The target is a bacterial CheW-like domain-containing protein, possibly just one domain of it.

Target sequence: MNESIQAKTDQIVVFSLDGMSYALSLKNVVRVIHAVEIRLLPKAPEIVPGIINVKGQIIPVIDIRKRFGLDAKEIDLDDRMIIADTGKRHVAILVDAVSGISDLASGQLAVAKETLPFAKHLRGVAKIADELILIYDLEQFLSLNEENELEQALKTKNR

Its site combines hydrophobic strand residues (V125, L132, L134), an exposed loop (E114 to A119) and helical patches around R67 and E149. The binder is an 86-residue minibinder that meets it with two helices and their connecting loop.

Starting binder: SRRERLARGMNKELAEVEAELTREYDKELIPALRAVFARMAREGQNGRIQIIPEADLRGIRKPLNEKFGPIWNKASSAIIAKYAAL

Backbone model:
């Protein structure tokens, strides 16, 4: 019953990096956890510093600071990790904080299709009060080459 | 294998150029988005989340894509050609 009403509202999870607000679609978010130690994954793509183990599931971490061109930052145990589903796998994203969930009317995000790698990840831009929120398309975070490298690195780890 | 190592090297260089161009692109993109944001605030708001109109976003991104697209194409083609010769 409630599923059909909620399916008509796009929801986003708002998080922060270096004082800027970003968001992902709630549909992609599995859960938020406290940051945990990242273990090296040999031969992983540059954007993947390693993996974490969540209840026995091996989850690669994506360095979204590098993706966004932000300065590197050491993991702080007060940081959060967003566990998200890209449609191909679960990934973990290290963020400074998670602010909460906001509702969008369904279909409000109408962004022209972009082909440049550094432009296509932005799904839309919103504001709430005086805050600018950059809404990102998680499925565009890894290139096809990066996905292939990650898949191969994960297969080697399991052997 | 040598082929696998070359592919990883190429993808690393491509990722580095992509990250650098993302940073430079966003340095121009974000202030332009903030200017649109300021105009929306002056036109009144009800405290609800608002999406920046597609026309405004397109107007900001078009000149940036025209500036950075050729830079990406040139750098990425050079990297691909370099590794094809190895």
């Amino acid at each position: 019953m409630n599923e059909s009403i909620q399916a008509k509202t796009d929801q986003i999870v708002v998080f922060s990096l270096d004082g800027m607000s970003y968001a992902l679609s709630l549909k992609n978010v599995v859960r938020v956890i406290h940051a945990v130690e990242i273990r090296l994954l040999p031969k992983a793509p540059e954007i993947v510093p390693g993996i974490i183990n969540v209840k026995g599931q091996i989850i690669p971490v994506i360095d979204i600071r590098k993706r966004f061109g932000l300065d590197a930052k050491e993991i702080d145990l007060d940081d959060r990790m967003i566990i998200a589903d890209t449609g191909k796998r679960h990934v973990a994203i290290l963020v400074d904080a998670v602010s909460g969930i906001s509702d969008l009317a369904s279909g409000q995000l109408a962004v022209a299709k972009e082909t440049l790698p550094f432009a296509k990840h932005l799904r839309g831009v919103a504001k709430i009060a005086d805050e600018l929120i950059l809404i990102y398309d998680l499925e565009q975070f890894l290139s096809l080459n990066e996905e292939n490298e990650l898949e191969q690195a994960l297969k080697t780890k399991n052997r | 294998s040598r082929r696998e190592r070359l592919a990883r090297g190429m993808n690393k260089e491509l990722a580095e150029v992509e990250a650098e161009l993302t940073r430079e692109y966003d340095k121009e993109l974000i202030p332009a988005l903030r200017a649109v944001f300021a105009r929306m605030a002056r036109e009144g708001q009800n405290g609800r989340i608002q999406i920046i109109p597609e026309a405004d976003l397109r107007g900001i991104r078009k000149p940036l894509n025209e500036k950075f697209g050729p830079i990406w194409n040139k750098a990425s083609s050079a990297i691909i050609a370099k590794y094809a010769a190895l």

All structures and outcomes here are a model's predictions, not experimental measurements. Each round makes substitutions in the parent, the best binder so far.

## Round 1

What follows from N11->R in helix 1 and R61->L in helix 2?

Prediction: The variant scores below the parent. R11 trades hydrogen bonds to target N145 and E149 for a salt bridge to E149. L61 loses arginine's salt bridge to target E114 and hydrogen bond to the target A119 backbone. Either change could be responsible.

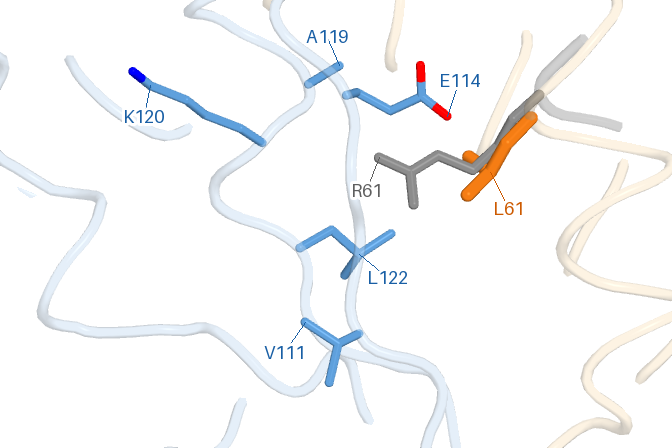
R61->L near target E114 and A119, with the old side chain gray, the new one orange and target residues blue. Dashes in these pictures mark polar contacts in a single prediction; the text goes by what most predictions agree on, which may be fewer bonds.

## Round 2

How do I30->E, F37->Y, I52->V and R61->E fare together?

Prediction: They score far below the parent, with no reliable placement of the binder. Plausibly, E30 brings charge beside hydrophobic target M20 and L134, while E61 repels target E114. The other two changes cannot be judged separately.

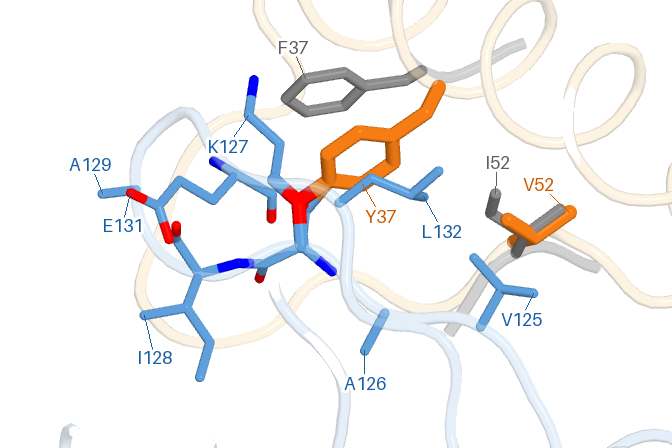
F37->Y and I52->V beside target V125, K127 and L132.

## Round 3

What if R61->L accompanies F68->W, also in helix 2?

Prediction: The design scores level with the parent, which stays. Binder F68 rested against target F118, whereas the bulkier tryptophan only grazes it. The salt bridge to target E114 disappears again, so it seems dispensable here.

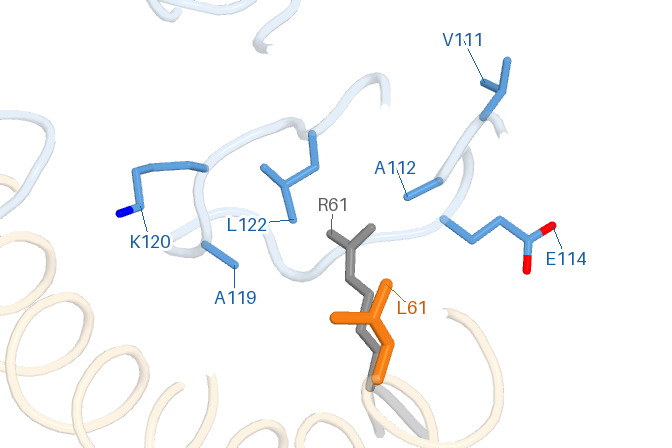
R61->L with target A112 and E114.

## Round 4

And if R61->L is paired with I51->V in the loop?

Prediction: The outcome is essentially unchanged, and the parent stays. Of isoleucine's contacts with target L104, Q108 and L109, the shorter valine keeps only Q108. With L61 tolerated twice, N11->R becomes the likelier liability in round 1.

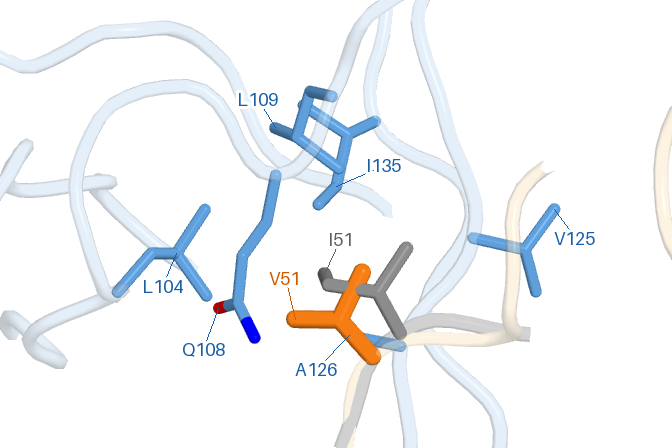
I51->V beside target L104, Q108 and L109.

## Round 5

What comes of E18->K in helix 1 with R61->G?

Prediction: This pair scores far below the parent and yields no trustworthy pose. E18 formed a salt bridge with target R67, which lysine would repel. Glycine may also loosen helix 2 in a way leucine would not.

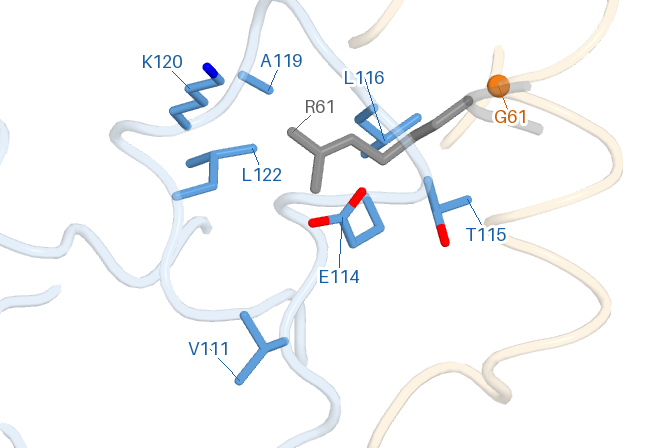
R61->G near target E114 and A119.

## Round 6

How does helix 1 respond to R8->F and R34->K?

Prediction: The variant scores below the parent, and its placement is uncertain. R8 sat near the like charge of target K43, and R34 only brushed target M20 and L132. These sparse contacts do not explain the decline.

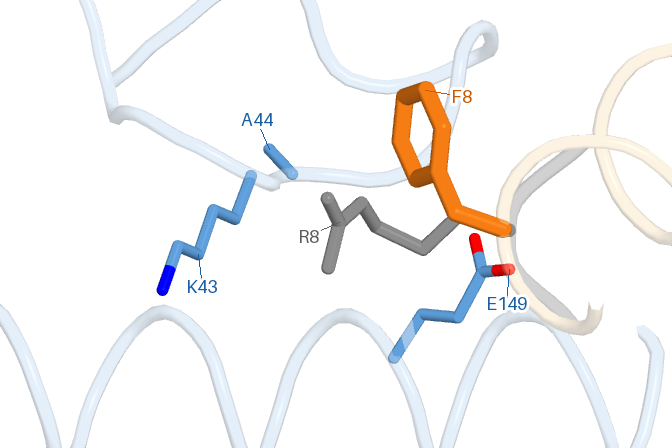
R8->F, overlaid on the parent's pose, near target K43 and E149.

## Round 7

What do R8->E and D26->N do in the same helix?

Prediction: They score far above the parent and are carried forward. D26 scarcely reached target F68 and Y136, whereas N26 hydrogen-bonds to the target F68 backbone. A neutral amide can donate to a carbonyl as aspartate cannot, and may suit these aromatic surroundings. E8 removes the like-charge pairing with target K43, so credit cannot be divided.

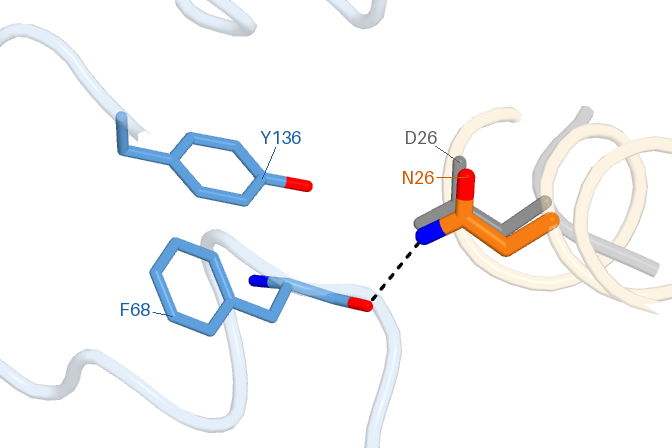
D26->N beside target F68 and Y136.

## Round 8

Where do R34->T and the loop substitution I49->N lead?

Prediction: The result scores far below the parent. T34 still skims target L132, and N49 retains isoleucine's contact with target I128, although binder R23 loses a salt bridge to target D71. A polar amide against a hydrophobic side chain may be costly, but the contacts change little for such a drop.

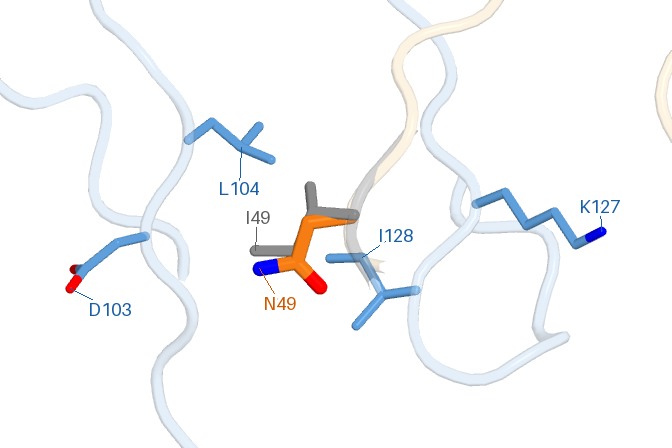
I49->N near target L104 and I128.

## Round 9

What about T22->H, L29->V, I51->M and R61->K?

Prediction: Together they score far below the parent. H22 gains a hydrogen bond to the target R67 backbone, and K61 keeps the salt bridge to target E114. However, V29 loses a light touch on target L122, and M51 shifts from target L104, Q108 and L109 to V125 and A126. Altered hydrophobic fit may outweigh the new bond.

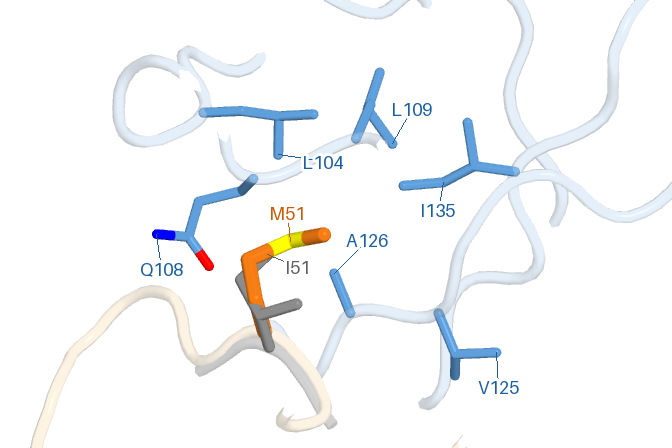
M51 replacing I51 among target L104, L109, V125 and A126.

## Round 10

How do R34->A, F37->Y, I52->V and N65->H compare with the parent?

Prediction: They score far below it, leaving the binding mode unresolved. F37 and I52 both lay against target V125, and N65 hydrogen-bonded to target E114. Y37 and V52 also appeared in round 2, suggesting that an added hydroxyl or a shorter side chain fits poorly here, though neither is tested alone.

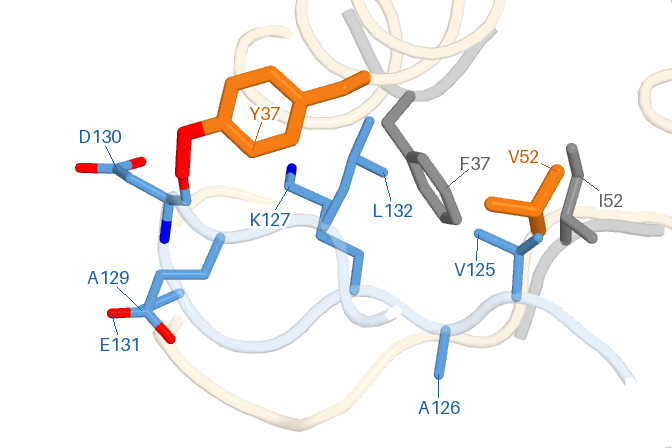
F37->Y and I52->V around target V125, A126 and L132.

## Round 11

What is the effect of N11->L with F37->D?

Prediction: The design scores far below the parent, without a dependable pose. Leucine cannot keep N11's hydrogen bond to target N145. Aspartate puts a charge where a ring covered target V125 and L132, probably the greater disruption.

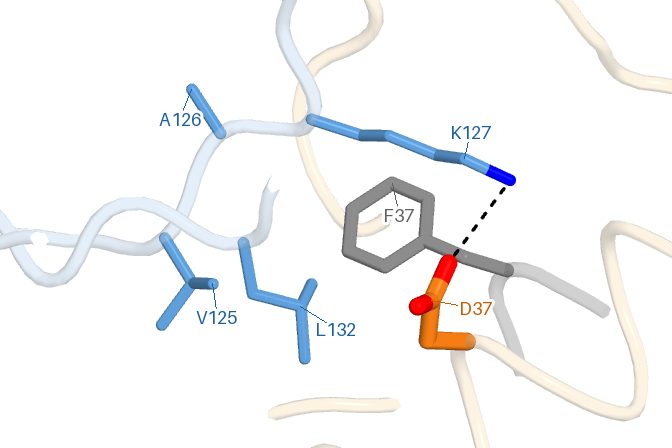
F37->D facing target V125, K127 and L132.

## Round 12

What happens with N11->Y and K12->E in helix 1?

Prediction: The variant scores about even with the parent, which is retained. Y11 touches target N145 without the hydrogen bond, and E12 sets a like charge beside target E46, which lysine contacted. This end of the site seems fairly tolerant.

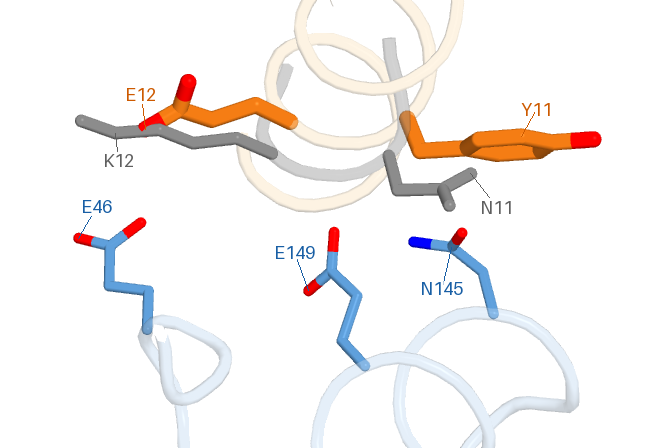
N11->Y and K12->E near target E46, N145 and E149.

## Round 13

What results from E8->R combined with I52->L in the loop?

Prediction: The pair scores above the parent and replaces it. R8 again sits near target K43, hinting that N26 mattered more in round 7. L52 keeps isoleucine's backbone hydrogen bond and side-chain contact with target V125. Leucine's shape may fit better, but the contacts do not show why.

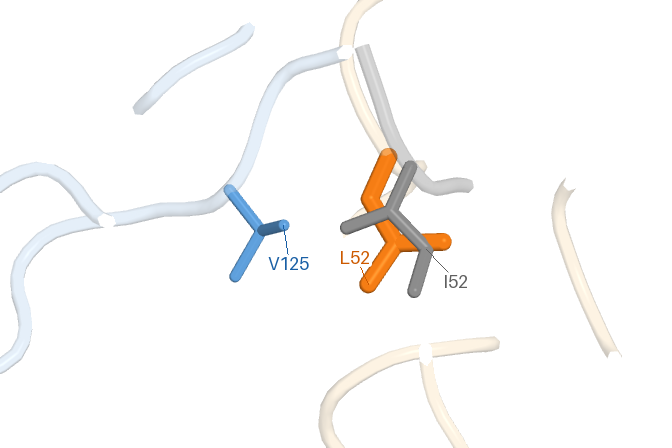
I52->L against target V125.

## Round 14

How does helix 1 take E4->N, A19->G, I30->V and L33->A?

Prediction: This set scores above the parent and is kept. G19 forms a backbone hydrogen bond with target G69, which alanine only grazed. V30 contacts target L132 and L134 instead of M20 and L134, A33 loosens from target V125 and L132, and position 4 remains out of steady contact. Smaller side chains may let the helix settle closer, and binder N26 now hydrogen-bonds to target Y136.

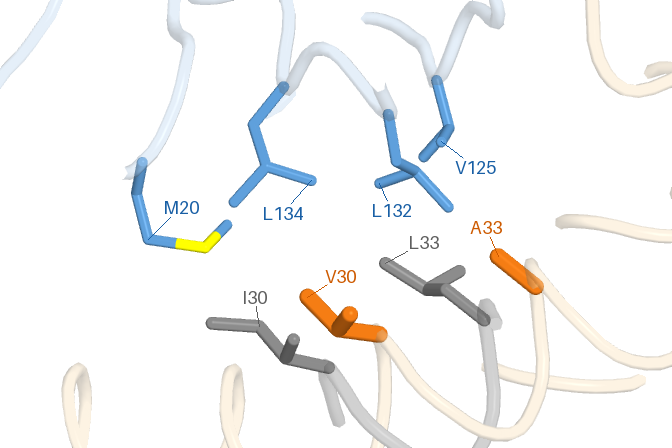
I30->V and L33->A over target M20, V125, L132 and L134.

## Round 15

What do G19->A, N26->D, V30->I and L52->I produce?

Prediction: These reversions score below the parent, which stays. A19 loses the backbone bond to target G69, and I30 loses target L134. D26 still bonds to target Y136 and I52 to target V125, so no single cause is established.

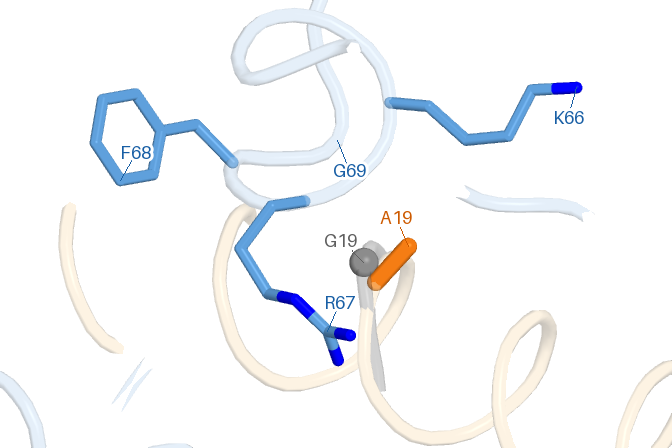
G19->A beside target K66, R67, F68 and G69.

## What the target wants

The best design comes from round 14 and scores far above the start, with a confidently predicted interface. It carries E4->N, A19->G, D26->N, I30->V, L33->A and I52->L.

Final binder: SRRNRLARGMNKELAEVEGELTREYNKELVPAARAVFARMAREGQNGRIQILPEADLRGIRKPLNEKFGPIWNKASSAIIAKYAAL

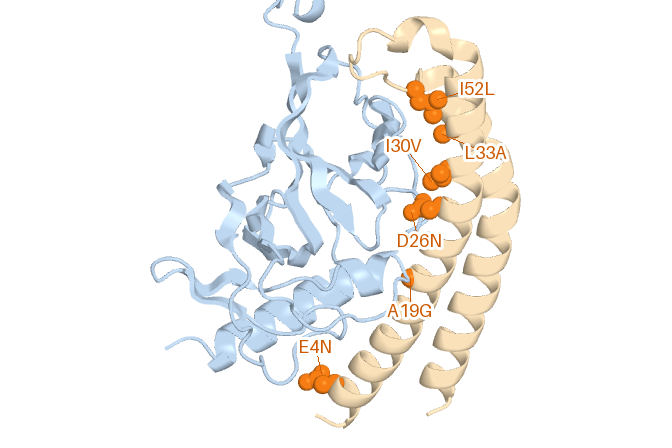
The final complex, with the target pale blue, the binder pale orange and side chains that differ from the start as orange spheres.

The predictions favor hydrophobic cover for the target's strands: binder V30 and F37 over target L134, L132 and V125, and I49 and I51 near target L104. Binder Q50 and L52 add backbone hydrogen bonds to target K127 and V125. Binder L21, Y25, F68 and W72 surround target F118, a cluster left mostly untested.

Along helix 1, the favored combination has acidic E18 opposite target R67, glycine at 19, a neutral amide at 26 and small side chains at 30 and 33. Binder R61 pairs with target E114 but can give way to leucine.

The predictions disfavor designs with charge at binder positions 30 or 37, a polar residue at 49, lysine at 18, or Y37 with V52. Each preference is an inference from substitutions made in combination.